# Reading a nanobody interface with a SnoaL-like protein

The starting design is a nanobody that rests its CDR3 loop against the helices and strands of a SnoaL-like domain-containing protein from Bacillales. All structures and effects on binding described here are computed, with none measured in a laboratory.

Target: MVSKEIRDIIENYLEAYNSFETERMVELLDSDIKFRNISNGETTTETRGIQAFRELAEQSSTMFSSRRQTITDYSVINDKVEVGIDYEGILAVDFPNGLKSGDKLQLKGKTTFKINEGKISLIEDYS

Starting nanobody: EVQLVESGGGLVQPGGSLRLSCAASGFTFSIYAMAWYRQAPGKGRELVAGITRDGNTNYADSVKGRFTISRDNAKNTLYLQMNSLRPEDTAVYYCAAMPERSGHSFGLIHWGQGTLVTVSS

This is the structural model for those sequences.
């Protein structure tokens, strides 16, 4: 069971992401924010703090002409909120895997959030 | 954590050659798609060459026949052989890695710090 306050924070964060509004995303984060990307059980990217997070987010945003994370479900695991994600993006550049600018990328993933005192303190993307 | 370190950039005359290297660590290199991108001042990053886990290559039209991408999975190293260089090839060149299942927020493409290639007479 996830409180309305926590759902609102997560939804505002994803709305900012979908709208390419990096500073709106950053405003929802704790100053010691930790971000990790985990693919096939490996941590592939990790940042600590607002500056590192902003730099990653800004660099990544240049790869898409549009992007959308859509929530599919919520669950609670200990002190964290796990969110199912349907991802859709239209590429702005060619990708290493052979996808071309203008192609659609679709995938399913999960994101785990930790919220402390109204701010997001942990984001872990699983795919 | 994925780490990509480029080397081999420098100043070269038109018609010359350079070989770029990218040392990779922190992931299972052999199952990633790898690429070289470049970014000239004031422009976006563009794919120069890509190579899949199975060794299939692709190139930007502007470099076909002049550049060759290759990988050595035993040494976790990606290469770009650049021949017949032109002033238009001047850019910062970036090593890039894409995991088999890419991340959905920020981790779709992992980047190195870049190495500068300057082609001028």
């Amino acid at each position: 069971m996830v409180s309305k306050e926590i759902r609102d924070i997560i939804e505002n964060y994803l709305e900012a992401y979908n709208s390419f509004e990096t500073e709106r995303m950053v405003e929802l984060l704790d100053s010691d924010i930790k971000f990790r990307n985990i693919s096939n059980g490996e941590t592939t990217t990790e940042t600590r703090g607002i500056q590192a997070f902003r730099e990653l987010a800004e660099q990544s945003s240049t790869m898409f002409s549009s992007r959308r994370q859509t929530i599919t479900d919520y669950s609670v695991i200990n002190d964290k909120v796990e969110v199912g994600i349907d991802y859709e993006g239209i590429l702005a550049v060619d990708f290493p895997n052979g996808l071309k600018s203008g192609d659609k990328l679709q995938l399913k993933g999960k994101t785990t959030f930790k919220i402390n005192e109204g701010k997001i303190s942990l984001i872990e993307d699983y795919s | 954590e994925v780490q990509l370190v480029e080397s081999g950039g420098g100043l070269v005359q038109p018609g010359g050659s350079l070989r770029l290297s990218c040392a990779a660590s922190g992931f299972t290199f052999s199952i990633y798609a790898m690429a070289w991108y470049r970014q000239a001042p004031g422009k976006g990053r563009e794919l120069v060459a890509g190579i899949t886990r199975d060794g299939n290559t692709n190139y930007a039209d502007s470099v076909k026949g002049r550049f060759t991408i290759s990988r050595d999975n035993a040494k976790n190293t990606l290469y770009l052989q650049m021949n017949s260089l032109r002033p238009e090839d001047t850019a910062v060149y970036y090593c890039a890695a894409m995991p088999e299942r890419s991340g959905h927020s920020f981790g779709l493409i992992h980047w190195g710090q870049g190495t500068l290639v300057t082609v001028s007479s």

Numbering runs sequentially along each chain, without an antibody scheme. The binder's H104 lies against the target's strands, S105 hydrogen-bonds to polar groups, and F106 sits among largely hydrophobic side chains. Nearby, the binder's A33, A35, Y37, L47, M98 and I109 cradle the target loop from D94 to N97. Each design makes one replacement in the parent, the best design up to that point.

## A33S

What does a hydroxyl do at the binder's A33, a CDR1 residue touching target P96 and N97? Predicted affinity is essentially unchanged, and the parent stays. Serine touches the same residues, probably because it takes up little more room than alanine.

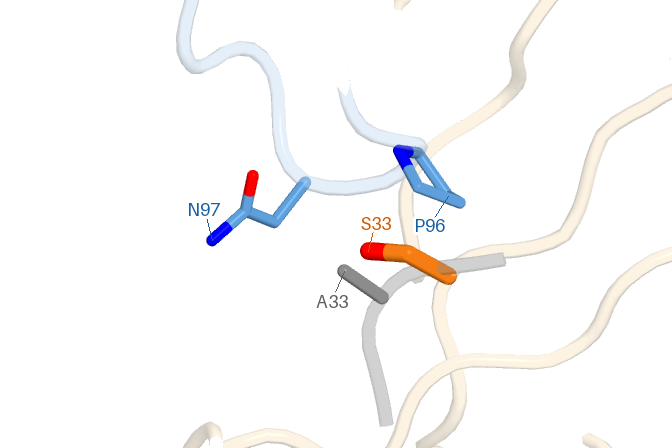
A33S beside target P96 and N97, with the old side chain gray, the new one orange and target residues blue. Here and below, any dashes link polar atoms that lie close in one sampled model; the text goes by what most predictions agree on, which may be fewer bonds.

## H104Y

The binder's H104 lies against target I85, Y87, L107, G109 and D125, hydrogen-bonding to T111 and D125. How does tyrosine compare? It is predicted to bind better, and H104Y is carried forward.

Tyrosine gives up the bond to target D125 but keeps T111, reaches Q69 and S127, and bonds to the K110 backbone. Its own backbone bonds to target Y17 and Y87. This wider network may anchor CDR3 more securely.

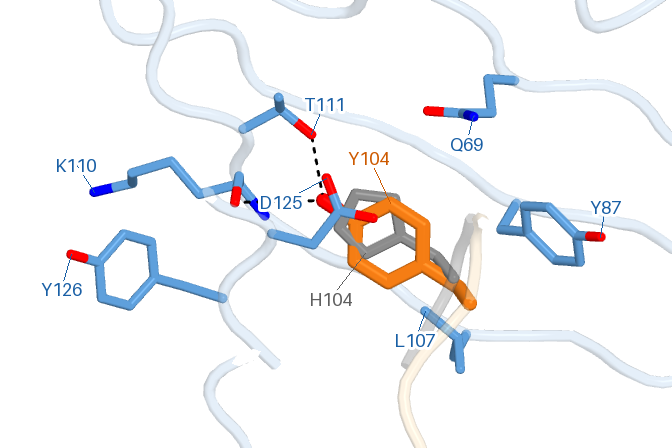
H104Y with target Q69, Y87, L107, K110, T111 and D125.

## M98Q

Can glutamine stand in for the binder's M98, which rests on target F95, P96 and N97 from the base of CDR3? Predicted affinity falls, so methionine stays. Glutamine hydrogen-bonds to target N97 but loses F95, suggesting that polar bonds here do not make up for methionine's hydrophobic fit.

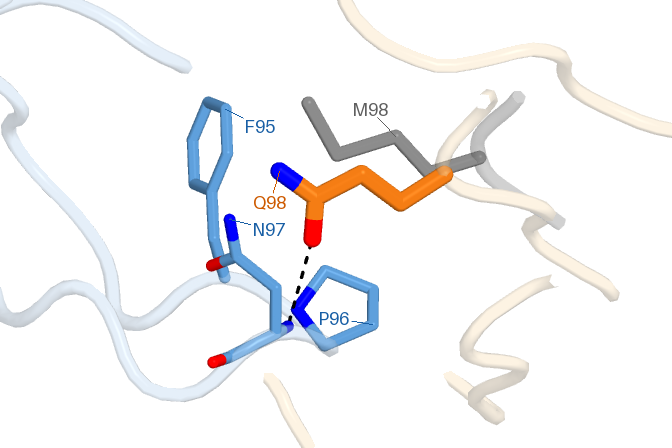
M98Q against target F95, P96 and N97.

## R53S

The binder's R53, in CDR2, has no lasting contact with the target. What follows from shortening it to serine? The replacement is predicted to be tolerated, with no clear gain, and is not kept. Serine is equally unengaged, which likely explains why losing the charge matters so little.

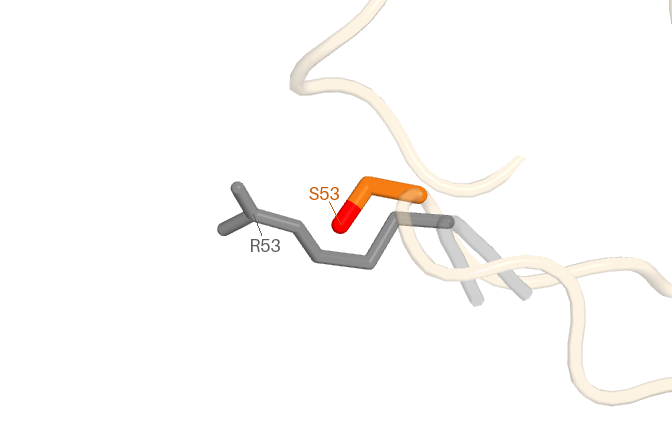
R53S, with no target residue near enough to be drawn.

## S105N

In CDR3, the binder's S105 touches target Y17 and F35, bonding to Q69 and D125 through its hydroxyl and to Y17 and D125 through its backbone. How does asparagine fare? It is predicted to bind far worse, and serine remains.

Asparagine engages only target D125, and the binder's Y104 and G107 lose backbone bonds to target Y17 and S60, respectively. In this parent, the larger amide seems to unseat the surrounding loop.

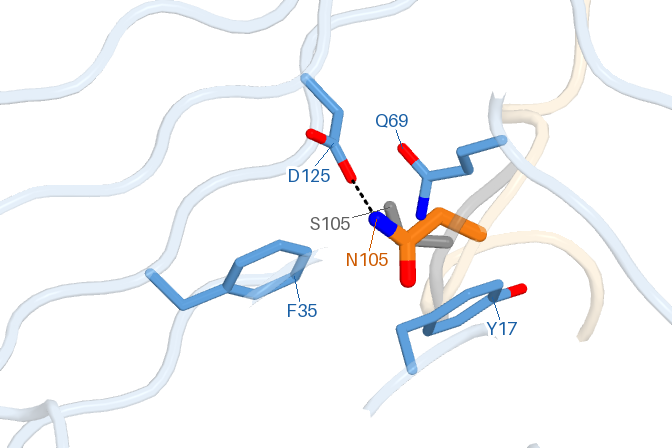
S105N among target Y17, F35, Q69 and D125.

## S102D

What happens when aspartate replaces the binder's S102, a CDR3 residue whose backbone bonds to target S39? The change is computed to be highly unfavorable and is dropped.

Aspartate instead touches target L107 and makes a backbone bond to S127. The binder's R101 and G107 also lose their backbone bonds to the target, so accommodating the carboxylate may pull CDR3 off several anchors.

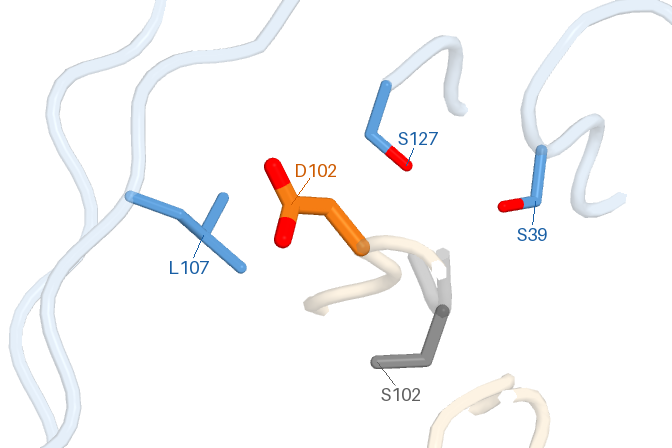
S102D with target S39, L107 and S127, the old binder overlaid on the new pose.

## F106T

The binder's F106, in CDR3, is surrounded by target Y17, M25, F35, F53, L56, A57 and S60. Can threonine take its place? This replacement is predicted to diminish binding, and the parent stands.

Threonine retains packing against only target F35 and A57, while adding a backbone bond to S60. It probably leaves much of the hydrophobic pocket empty.

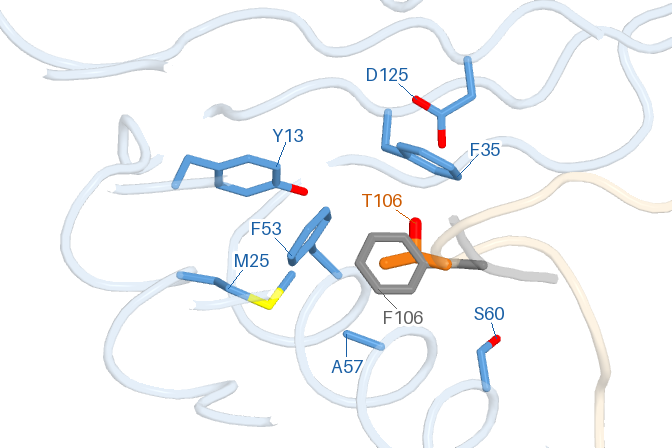
F106T among target M25, F35, F53, A57 and S60.

## F106Y

And what of tyrosine, which adds a hydroxyl to the binder's F106 in that same pocket? Predicted affinity falls sharply, so phenylalanine stays.

The ring keeps most of its neighbors and gains a hydrogen bond to target Y13. However, the binder's Y104 loses its backbone bond to target Y17, and binder S105 loses its bond to target Q69 and its backbone bond to D125. Making room for the hydroxyl apparently costs more than the new bond returns.

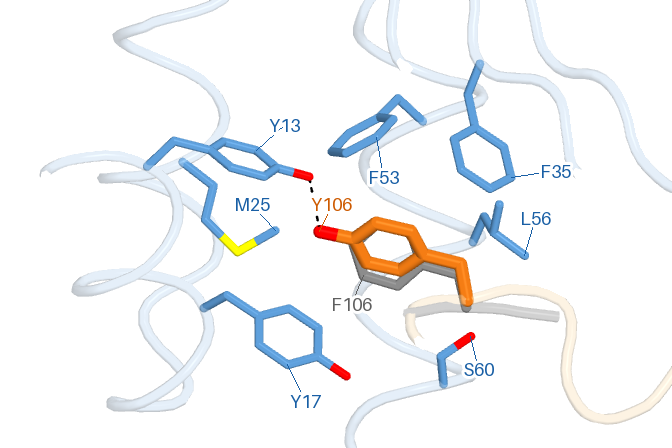
F106Y among target Y13, Y17, M25, F35 and F53.

## A33L

In the current parent, the binder's A33 touches just target P96. How does leucine sit there? It is predicted to be damaging and is set aside. Leucine reaches target P96 and N97, but the binder's Y37 and I109 both lose hold of P96. Since serine is tolerated, crowding is the likely cause.

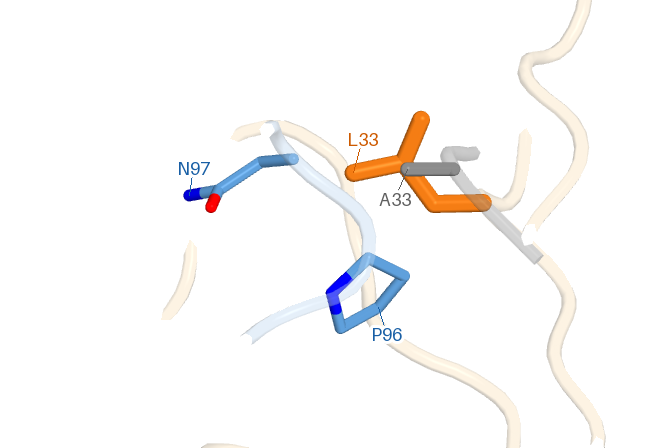
A33L beside target P96 and N97.

## H110T

Near the end of CDR3, the binder's H110 hydrogen-bonds to the backbone of target T44. Does threonine serve the same role? The design is predicted to bind worse, and histidine is retained.

Threonine makes the same bond, so the local contact does not explain the result. The cause may be indirect, as the binder's G107 loses its backbone bonds to target T45 and S60.

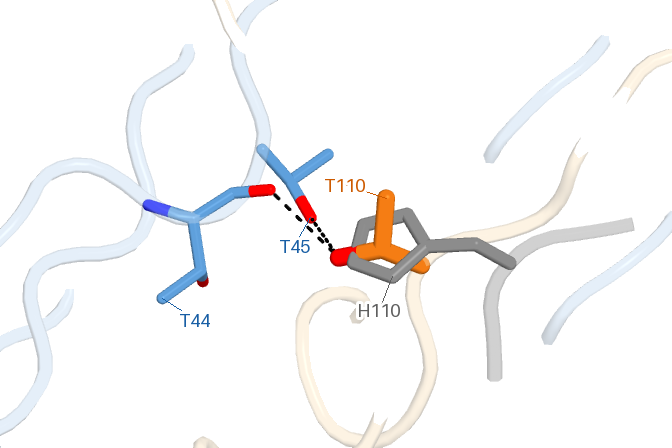
H110T beside target T44 and T45.

## F106S

How does serine do in place of the binder's F106, whose ring spans the pocket lined by target M25, F35 and F53? It is computed to be unfavorable and is not adopted. Serine touches target L56 and A57 and bonds to S60 through its backbone. As with threonine, lost hydrophobic packing is the probable cost.

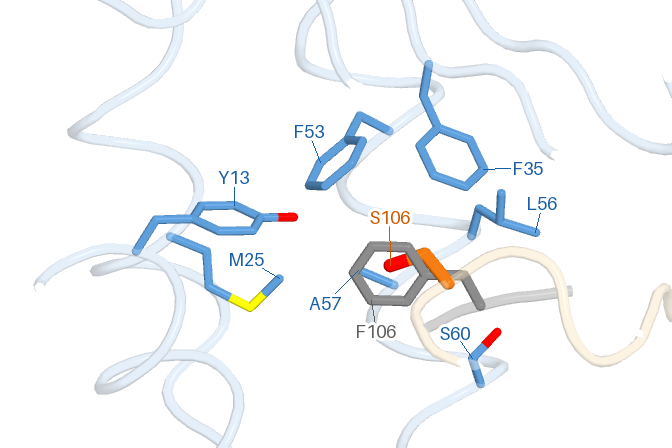
F106S among target M25, F35, F53, L56, A57 and S60.

## M98I

Isoleucine is hydrophobic like the binder's M98, but branched. How does it suit methionine's place on target F95, P96 and N97? It is predicted to bind worse, leaving the parent unchanged.

Isoleucine holds target F95 and P96 but not N97, and the binder's A33 and Y37 come away from P96. Taken with glutamine, this suggests that shape matters here alongside hydrophobicity.

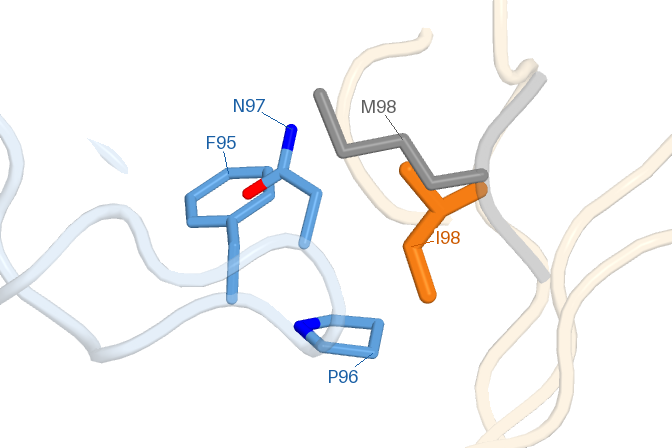
M98I against target F95, P96 and N97.

## S105E

What does glutamate do at the binder's S105, whose hydroxyl bonds to target Q69 and D125? It is predicted to be severely damaging, and serine stays.

Glutamate keeps a bond to target Q69, but loses Y17 and F35 and brings its negative charge close to D125. Repulsion may contribute, together with the loss of backbone anchoring in this parent.

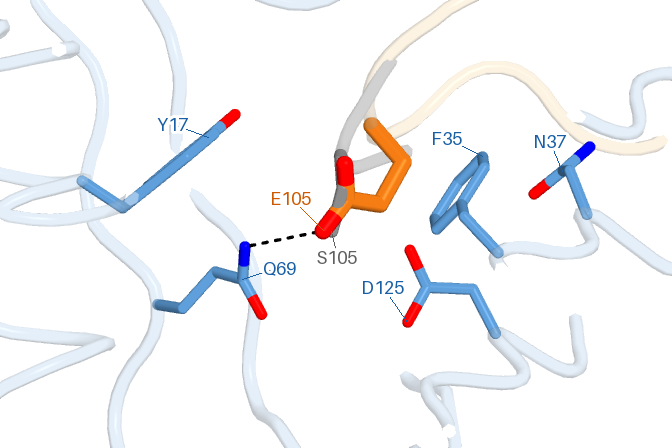
S105E with target Y17, F35, N37, Q69 and D125.

## G107I

The binder's G107, in CDR3, bonds through its backbone to target T45 and S60. What comes of giving it an isoleucine side chain? Predicted affinity rises, and G107I joins H104Y in the parent.

Isoleucine trades those bonds for contact with target F64 and F95, while the binder's L108 moves from target F64 to Q59 and S60. Covering aromatic surface that glycine cannot reach plausibly accounts for the gain.

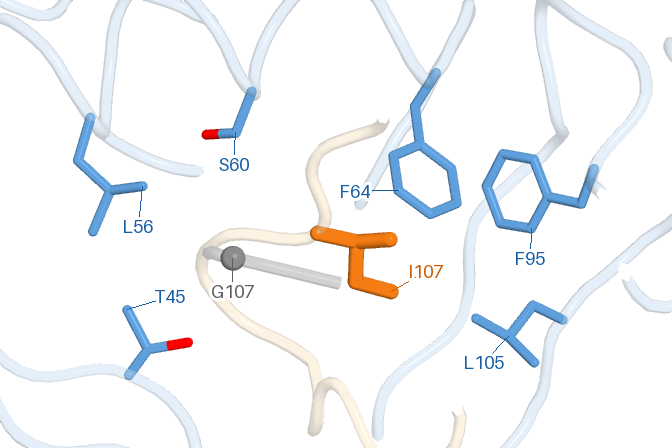
G107I with target T45, S60, F64 and F95.

## S105E with G107I in place

In the new parent, the binder's S105 still touches target F35 and bonds to Y17, Q69 and D125. How does glutamate fare now? Predicted affinity holds about level, and the replacement is not kept.

Glutamate remains close to the like charge of target D125, but here it preserves the backbone bond to Y17 and adds a hydrogen bond to Y13. These contacts may offset the repulsion. A replacement's effect can evidently depend on its neighbors.

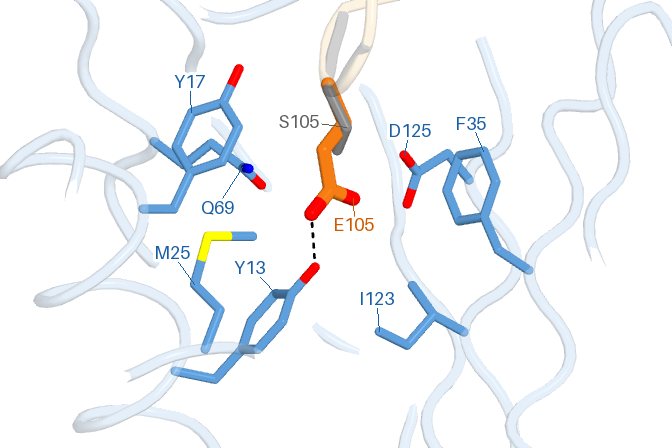
S105E with target Y13, Y17, Q69 and D125.

## Y104N

The binder's Y104 spreads across target strand residues including I85, Y87, L107 and G109, with bonds to Y17, K110 and T111. What changes with the smaller asparagine? The design is predicted to bind about as well, and tyrosine stays.

Asparagine covers less surface, but keeps the backbone bond to target Y17 and bonds to Q69 and T111. In this parent, polar anchoring seems able to substitute for a large ring.

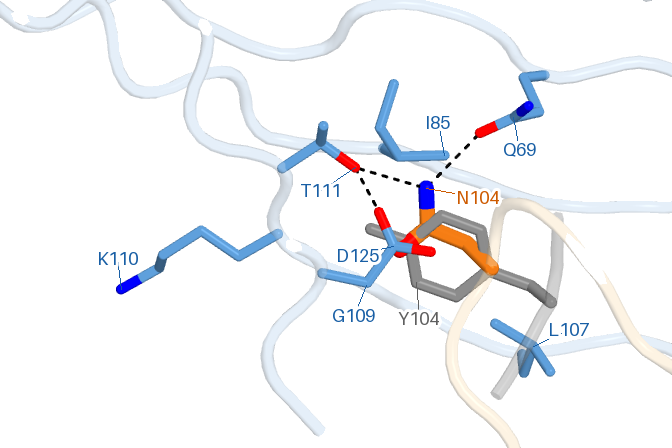
Y104N with target Q69, I85, G109 and T111.

## H104Y/G107I

The best design in the series carries H104Y/G107I. It is predicted to bind far better than the starting nanobody, and its interface is modelled with confidence.

Final nanobody: EVQLVESGGGLVQPGGSLRLSCAASGFTFSIYAMAWYRQAPGKGRELVAGITRDGNTNYADSVKGRFTISRDNAKNTLYLQMNSLRPEDTAVYYCAAMPERSGYSFILIHWGQGTLVTVSS

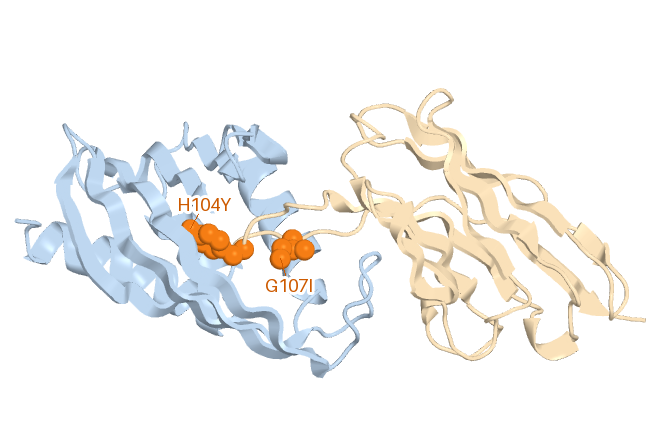
The whole final complex, with the target pale blue, the binder pale orange and the H104Y/G107I side chains as orange spheres.

## What this target wants from a binder

The predictions favor an interface centered on binder positions 104 to 107. Position 104 suits a side chain that reaches target Q69 and T111 while its backbone bonds to Y17: tyrosine does this, as does asparagine alongside G107I. Serine is the dependable choice at 105. Phenylalanine at 106 fills the hydrophobic pocket, and isoleucine at 107 covers target F64 and F95. Around target P96, the predictions prefer a flexible, hydrophobic methionine at binder position 98 and a small residue at 33. They also favor serine over aspartate at binder position 102 and histidine over threonine at 110.

On the binder, the predictions argue against shrinking F106 or adding a hydroxyl to it, bulk at 33, and glutamine or isoleucine at 98. Larger polar residues at 105 are risky, although glutamate is tolerated with G107I present. An added hydrogen bond is no guarantee of better predicted binding, especially when it comes at the expense of packing or the loop's other anchors.